Antibody variants against the ribonuclease VapC

This site on the bacterial ribonuclease VapC posed a mixed chemical problem. Small nonpolar side chains lay among arginines, carboxylates and exposed loop backbone, so an antibody had to cover greasy surface without stranding the polar groups around it.

Target sequence: MVILDTNVLSELMRPVPEQVVAAWADSQPRRSLYTATIVQAEILAGVATLPKGQRRQLLEQRVRAIFDEVLSDRVLPISEGAAKCYAQIYAVRRDLGRPISMPDGFIAAVAMEHGATIATRDTGGFEGLGLQLINPWRA

Starting antibody Fv: VH: QVQLVQSGAEVKKPGSSVKVSCKASGYTFTKSIISWVRQAPGQGLEWIGGIVPAYGTANYNAKFQGRVTITVDKSTTTAYMELSSLRSEDTAVYFCARGYFDESGSFKIVWGQGTTVTVSS VL: DIQMTQSPSSLSASVGDRVTITCKASQSVSDYLAWYQQKPGKAPKFLIYAADDLASGVPDRFSGSGSGTDFTLTISSLQPEDFATYFCQQKFSDVYTFGQGTKLEIK

Predicted structure:
């Protein structure tokens, strides 16, 4: 189980993604690729703030295709178990002097709850939590 | 092994079109991306565009002003680059390229052998 | 489009020399920068991605550095097989532009 961070999904939504990221995603078992509702919220919010026009319409279509077809049933919610994991994550990162943002904290919490790997360009944002991390740009 | 084999050299008149093929083998064609790059004699590399074979979505360098079309044929595992309204400055070697992970997990780029297109009156 | 400007356009060096080639972007490209080597009559060879990661099989005498707008390719001890033209490419925008190239000649 690999949870795709916002930066990974955003790259895969480009008209022609960077080859190493696209090749990495293609090398993964399709059923192993997941994301979290907090990532979905970030992407949807990013689209909602774009000026109306053709660029926004095209991106809306790609976002719908990813969440409704490619990742159908593989968008993990923030559960009570994730909320408990979040508390541990918050405390550990604070004690390291490297506080984690709330969105990243919930991505980490969902990953911890499910024993999942996080795919992200920013592995430093998730360090110190005992999570498996992969950076598709450096894979 | 992963290979990209391109069509042979072409000599074209100004104003005509050329369609260069890139036959892919040794991998699942719908995986990853095919990119197109050209190089005029004595000049540098120029990105033309790319295509995602799984979806057929393409993107182009705006420099070509809609003169370029990149397509795929999944049944023959072949990508195509068509350049219309040819000019003498379109004389170049045209390459296709694909990135992939090999058996050892190392990222590689494989290039086609290149196709020389000469535009002359 | 993001313009990539390489310096110098050409240089001559001897075997064993330390060689530095620079690449400047017209706007920030973060670390989305690749380097290629090309010998006459051949397709480009992938050297470096993400500004500083060596591609598989590339000798460790090659190194890359930089972020944002200013990038450097370094060959720590030039070998005869390193005679080639070197290109940078940004992959930050949707249009993947190359630098104009740097021709490295052996004295």
């Amino acid at each position: 189980m690999v949870i795709l961070d916002t930066n990974v999904l955003s790259e895969l939504m480009r008209p022609v993604p960077e080859q190493v990221v696209a090749a990495w995603a293609d090398s993964q078992p399709r059923r192993s690729l997941y994301t979290a509702t907090i990532v979905q919220a970030e992407i949807l919010a990013g689209v909602a703030t774009l000026p109306k026009g053709q660029r926004r319409q095209l991106l809306e279509q790609r976002v719908r295709a990813i969440f409704d077809e490619v990742l159908s049933d593989r968008v993990l919610p923030i559960s009570e178990g994730a909320a408990k994991c979040y508390a541990q994550i918050y405390a550990v990162r604070r004690d390291l002097g490297r506080p984690i943002s709330m969105p990243d904290g919930f991505i980490a919490a969902v990953a911890m709850e499910h024993g999942a790997t996080i795919a992200t360009r920013d592995t430093g944002g998730f360090e110190g939590l005992g999570l498996q991390l992969i950076n598709p740009w450096r894979a | 092994q992963v290979q990209l084999v391109q069509s042979g050299a072409e000599v074209k008149k100004p104003g005509s079109s050329v369609k260069v093929s890139c036959k892919a083998s040794g991998y699942t064609f719908t995986k990853s991306i095919i990119s197109w790059v050209r190089q005029a004699p004595g000049q540098g590399l120029e990105w033309i565009g790319g295509i995602v074979p799984a979806y057929g979505t393409a993107n182009y360098n705006a420099k070509f002003q809609g003169r370029v079309t990149i397509t795929v044929d999944k049944s023959t595992t072949t990508a195509y680059m068509e350049l219309s309204s040819l000019r003498s400055e379109d004389t170049a070697v045209y390459f296709c390229a694909r990135g992939y992970f090999d058996e050892s997990g190392s990222f590689k780029i494989v290039w086609g052998q290149g196709t020389t297109v000469t535009v002359s009156s | 489009d993001i313009q990539m400007t390489q310096s110098p356009s050409s240089l001559s060096a001897s075997v064993g020399d330390r060689v530095t080639i620079t690449c400047k972007a017209s706007q920030s490209v973060s670390d989305y920068l690749a380097w290629y080597q090309q010998k006459p009559g051949k397709a480009p060879k992938f050297l470096i991605y993400a500004a500083d990661d060596l591609a598989s099989g590339v000798p460790d005498r090659f190194s890359g550095s930089g972020s944002g707008t200013d990038f450097t390719l370094t060959i720590s001890s030039l070998q005869p097989e390193d005679f080639a033209t070197y290109f940078c490419q940004q992959k930050f925008s949707d249009v993947y532009t190359f630098g104009q190239g740097t021709k490295l000649e052996i004295k």

All structures and effects on binding here were computed by a model, and nothing was measured. Numbering is sequential along each chain. Antibody residues are marked heavy or light, and the rest belong to VapC. Each variant was made from the template, the best design up to that point.

The first variant was heavy I33L + light Y49F. The isoleucine had rested against V16, P17 and A22, and the tyrosine against R138. It scored far below the template. The model could not place it reliably, so no contacts explained the drop, and neither swap could be singled out.

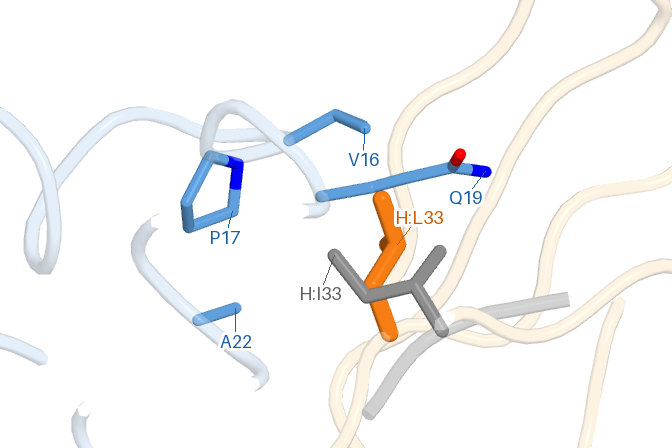
Heavy I33L is shown with V16, P17, Q19 and A22, the old side chain in gray, the new in orange and the target in blue. In every panel, a dashed line is a polar contact in that particular model; some don't hold up in repeat predictions, and the text doesn't count them.

Light A50D changed a CDR-L2 alanine that lay against R138 and hydrogen-bonded to it through the backbone. This variant was expected to be a much weaker binder, and its placement was uncertain too. An acid beside arginine looks attractive, but there may have been too little room to accommodate and solvate it.

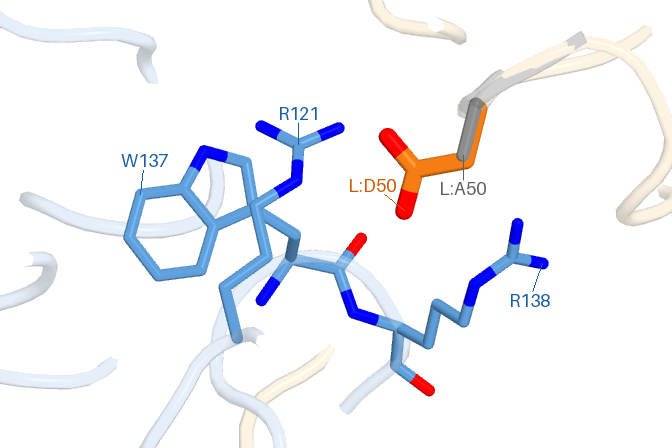
Light A50D is laid onto the template's pose beside R121, W137 and R138.

In heavy A54L + light K91S, the alanine had lacked a steady partner, while the lysine had paired with E18 and made a backbone hydrogen bond to R14. The swaps were predicted to stabilize the complex greatly, and this became the template. The leucine reached A65 and E69, and the serine hydrogen-bonded to E18. Added helix coverage, a less crowded E18, or both could have been responsible.

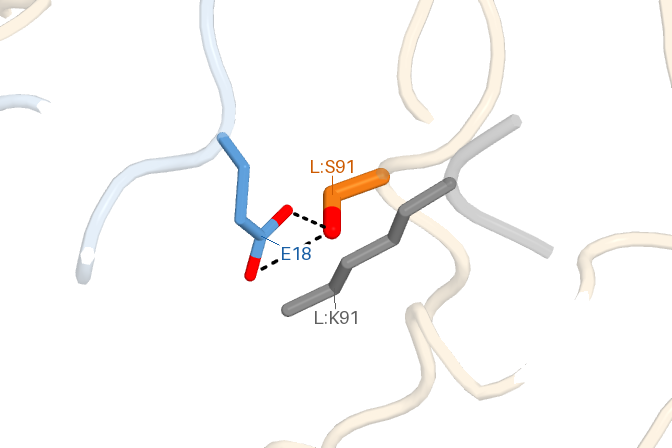
Light K91S is shown with E18.

Heavy F107N replaced a CDR-H3 ring that had covered Q19, V20 and A23. The variant scored well below the template. Asparagine retained only V20, suggesting that this helical face needed a broad nonpolar partner that a small amide could not supply.

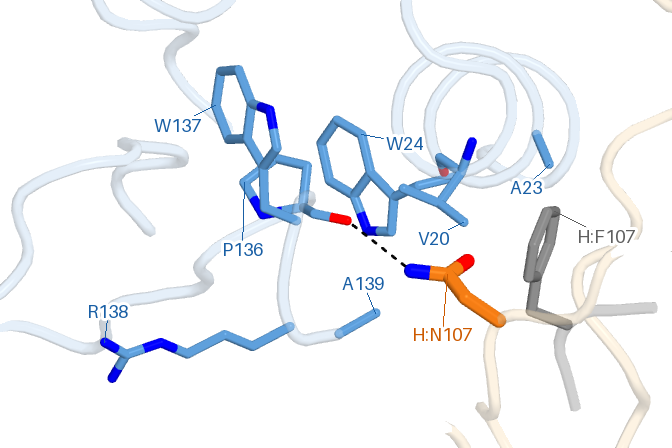
Heavy F107N appears with V20, A23, W24 and P136 through A139.

Heavy Y55E + light Y32Q exchanged two tyrosines. The heavy one had lain on R62, A65 and I66 and bonded to the L12 backbone. The light one had touched E18 and hydrogen-bonded to E11, R121 and W137. The pair was predicted to destabilize the complex severely. Glutamate made only a salt bridge to R62, while glutamine engaged E18 and R121. Lost aromatic packing was a plausible cause, though the two effects were not separated.

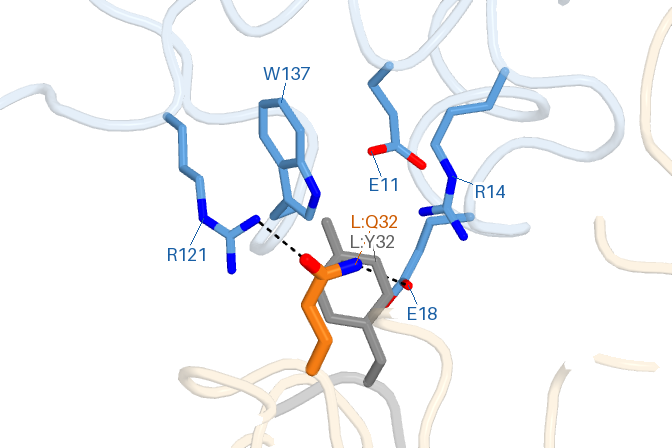
Light Y32Q is shown among E11, R14, E18, R121 and W137.

Heavy F29G removed a CDR-H1 ring from a residue that had only grazed D26. It scored above the template and took its place. Glycine was just as marginal a contact, but heavy Y27 now engaged D26 and heavy L54 reached V70, while D26 lost hydrogen bonds from heavy T30 and S32. The benefit was probably indirect, with a more flexible loop settling differently.

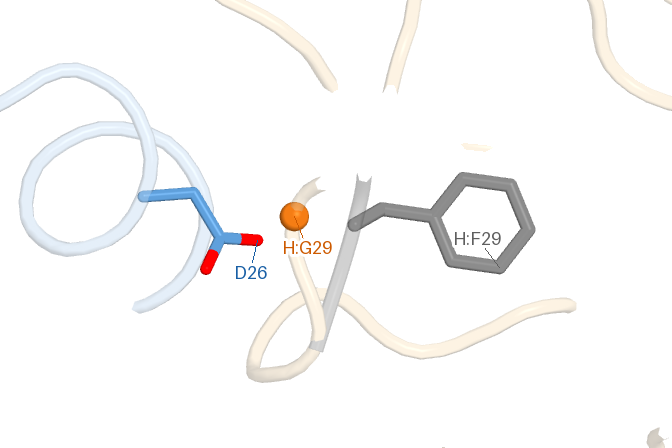
Heavy F29G is shown near D26.

Light D52R reversed the charge of a residue salt-bridged to R138. Predicted binding hardly changed, and the template stayed. The new arginine lay against R138 despite their like charges, perhaps because neighboring light-chain acids offset the repulsion.

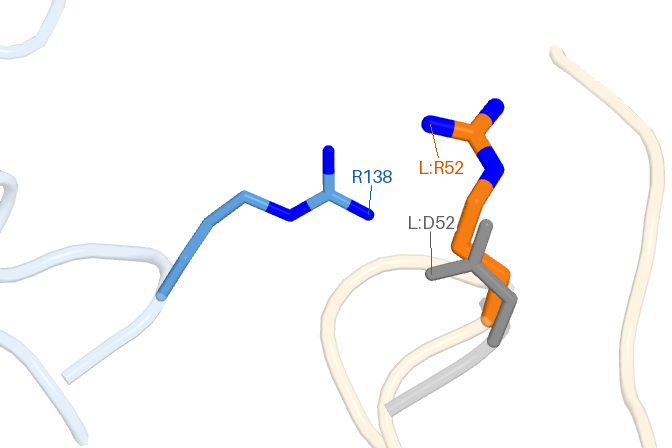
Light D52R appears beside R138.

Light Y32D replaced the tyrosine that contacted E11, E18, R121 and W137. The variant scored about level with the template and was not kept. Aspartate formed a salt bridge to R121 but sat close to E18, so the new attraction may have roughly paid for the repulsion and the lost ring.

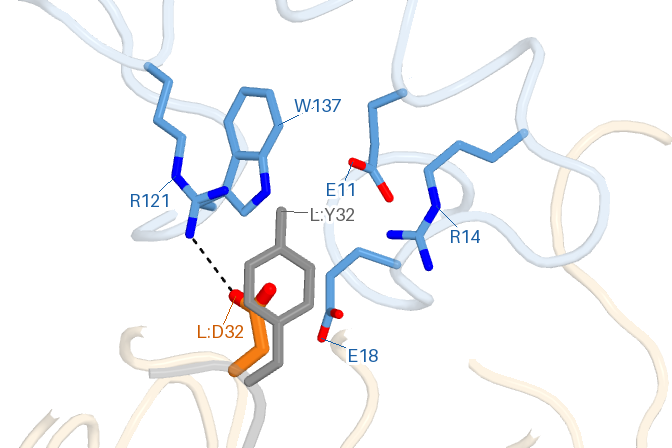
Light Y32D is drawn with E11, R14, E18, R121 and W137.

Heavy K31L + heavy I33P altered CDR-H1, where the lysine had paired with D26 and touched A22, A25 and V70, and the isoleucine had met V16 and Q19. This variant was expected to be a stronger binder and became the template. Leucine gave up the salt bridge but kept V70 and the backbone bond to D26, while proline sat against V16 and P17. Proline may have stiffened the loop in a useful shape, although neither swap was tried alone.

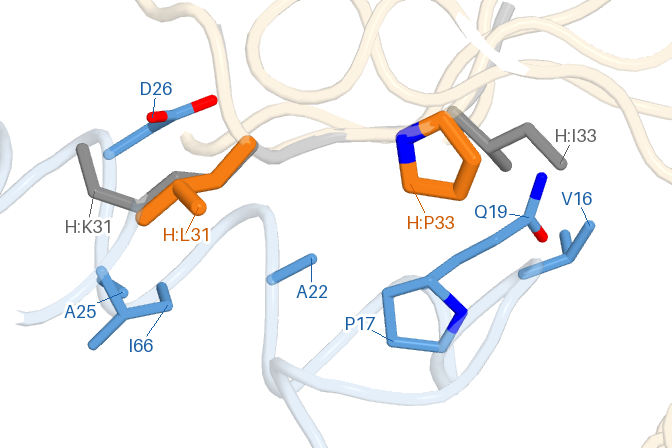
Heavy K31L + heavy I33P is shown with V16, P17, Q19, A22, A25, D26 and I66.

In heavy S32Y + light D94L, the serine had bonded through its backbone to D26, and the aspartate had paired with R14 and touched P15. A much weaker binder was predicted. Tyrosine added contacts with Q19, A22 and A23, and leucine met V16, but the R14 salt bridge vanished and heavy P33 came off P17. Either the missing charge or displacement by the bulky ring could have outweighed the gains.

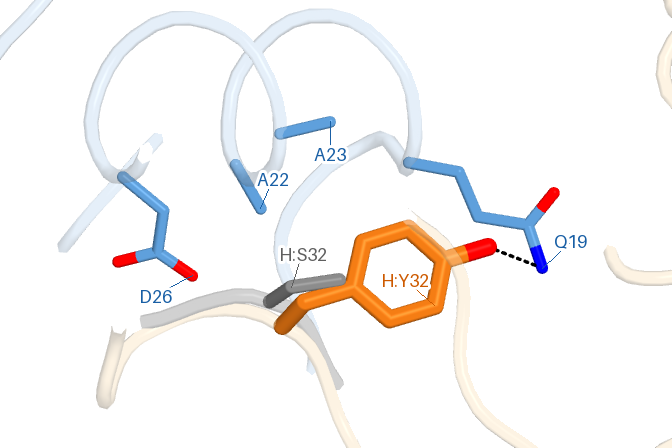
Heavy S32Y appears with Q19, A22, A23 and D26.

Heavy G50R + heavy I109Y enlarged two residues that had merely brushed V16 and Q19, respectively. The result scored far below the template. Both new side chains packed against those partners, but heavy P33 and W47 lost V16. Arginine may have forced bulk and charge into a nonpolar patch, though the tyrosine could also have contributed.

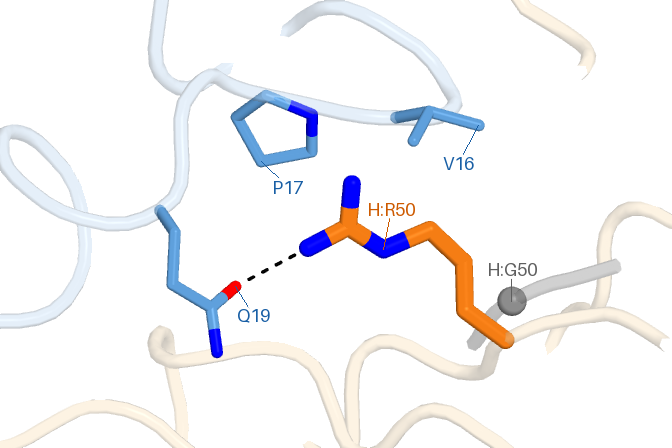
Heavy G50R is shown with V16, P17 and Q19.

Heavy T28N + light Y96R changed a threonine without a lasting contact and a tyrosine that touched V16 and bonded to the V16 and P17 backbone. Predicted stability was essentially unchanged, and the template stood. Asparagine found no partner, while arginine reproduced the tyrosine's contacts despite nearby R14, presumably because it too is a long hydrogen-bond donor.

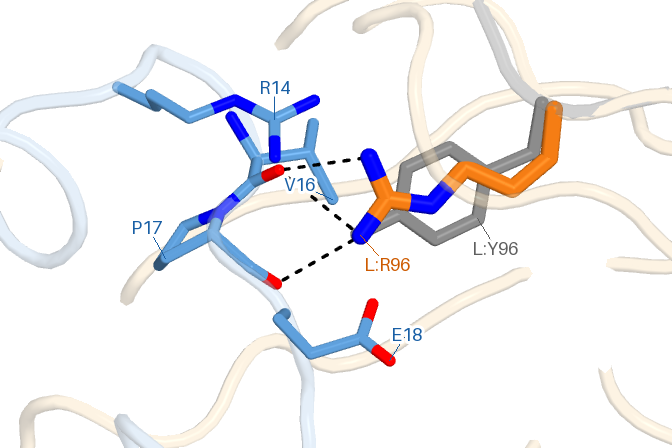
Light Y96R is drawn with R14, V16, P17 and E18.

In heavy I109N + light Y49L, the isoleucine had skimmed Q19, and the tyrosine had touched V20 and bonded to the A139 backbone. The variant scored on a par with the template and was set aside. Asparagine gained a hydrogen bond to Q19, while leucine kept V20 and lost A139, possibly an even trade.

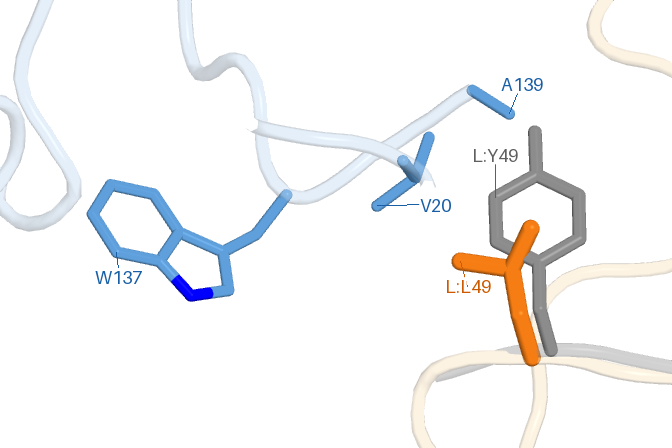
Light Y49L appears with V20, W137 and A139.

Light D53Q + light S93Q replaced a salt-bridge partner of R138 and a serine whose backbone bonded to R14. It was expected to bind about as well as the template, which was retained. Light Q53 lay against R138, and light Q93 preserved the backbone bond. That salt bridge seemed dispensable, perhaps because R138 had other acids nearby.

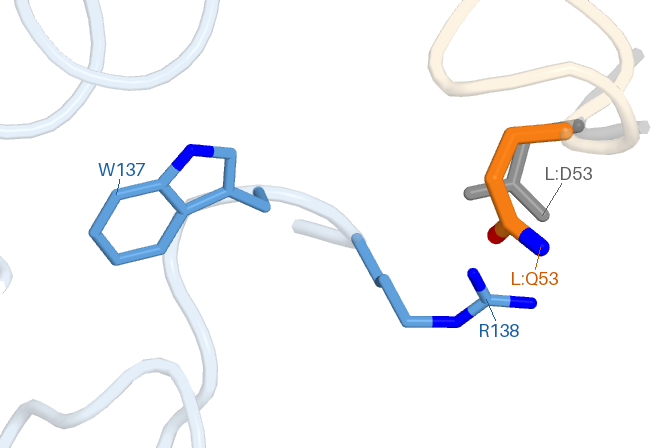
Light D53Q is shown with W137 and R138.

Heavy N59L + light Y32E changed an asparagine resting on P15 and the tyrosine set among E11, E18, R121 and W137. The pair scored much like the template and was not carried forward. Leucine covered P15 and V16, and glutamate bridged to R14 and R121 while approaching E11 and E18. Attraction and repulsion may have cancelled in this pocket of mixed charge.

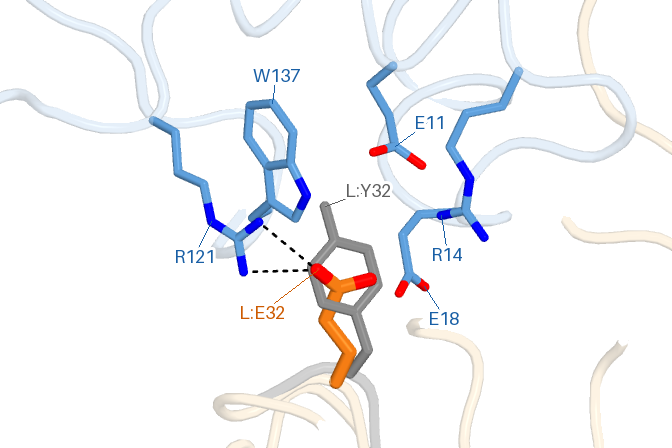
Light Y32E appears among E11, R14, E18, R121 and W137.

Light Y96R alone revisited the tyrosine bonded to the V16 and P17 backbone. It was predicted neither to stabilize nor to destabilize the complex appreciably, leaving the template in place. Arginine again held those bonds and the V16 packing, which suggested that heavy T28N had not been masking an effect earlier.

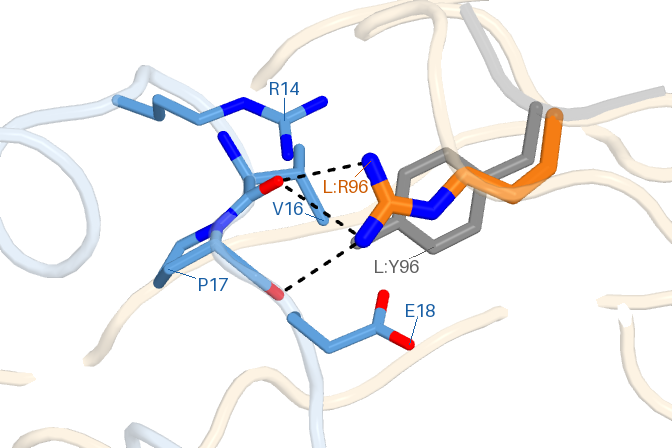
Light Y96R is shown beside R14, V16, P17 and E18.

The best design overall carried heavy F29G + K31L + I33P + A54L and light K91S. It scored far above the start, with a confidently modelled interface.

Its sequence: VH: QVQLVQSGAEVKKPGSSVKVSCKASGYTGTLSPISWVRQAPGQGLEWIGGIVPLYGTANYNAKFQGRVTITVDKSTTTAYMELSSLRSEDTAVYFCARGYFDESGSFKIVWGQGTTVTVSS VL: DIQMTQSPSSLSASVGDRVTITCKASQSVSDYLAWYQQKPGKAPKFLIYAADDLASGVPDRFSGSGSGTDFTLTISSLQPEDFATYFCQQSFSDVYTFGQGTKLEIK

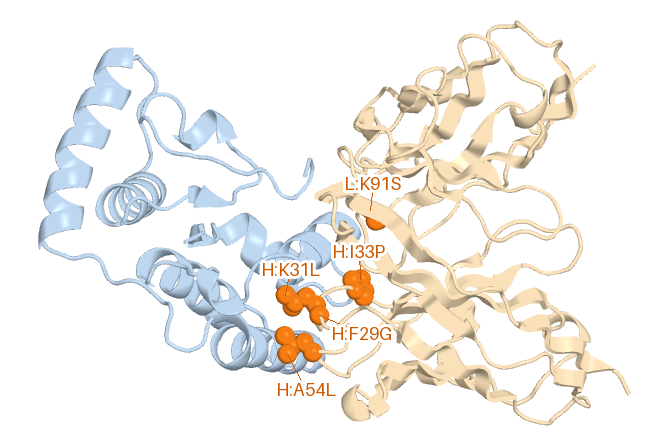
The whole final complex is shown with VapC in pale blue, the antibody in pale orange and side chains that differ from the start as orange spheres.

The predictions favored a heavy chain that laid nonpolar side chains on the VapC helices. Heavy F101 and F107 covered V20 and A23, and heavy L54 and Y55 lay around A65, although only heavy F107 was tested alone. In CDR-H1 they favored glycine at heavy 29 and the pairing of heavy L31 with P33, with the loop backbone bonded to D26.

The favored light chain met the charged loops, with light S91 at E18, CDR-L3 backbone and light D94 at R14, a long donor at light 96, and a small residue at light 50. Light 32 accepted tyrosine or an acid, and the acid at either light 52 or 53 could be spared. The clearest things to avoid were aspartate at light 50 and a small polar residue at heavy 107. On the evidence of paired swaps only, the predictions also cautioned against bulk at heavy 32 or 50, the loss of heavy Y55 or light D94, and heavy I33L + light Y49F.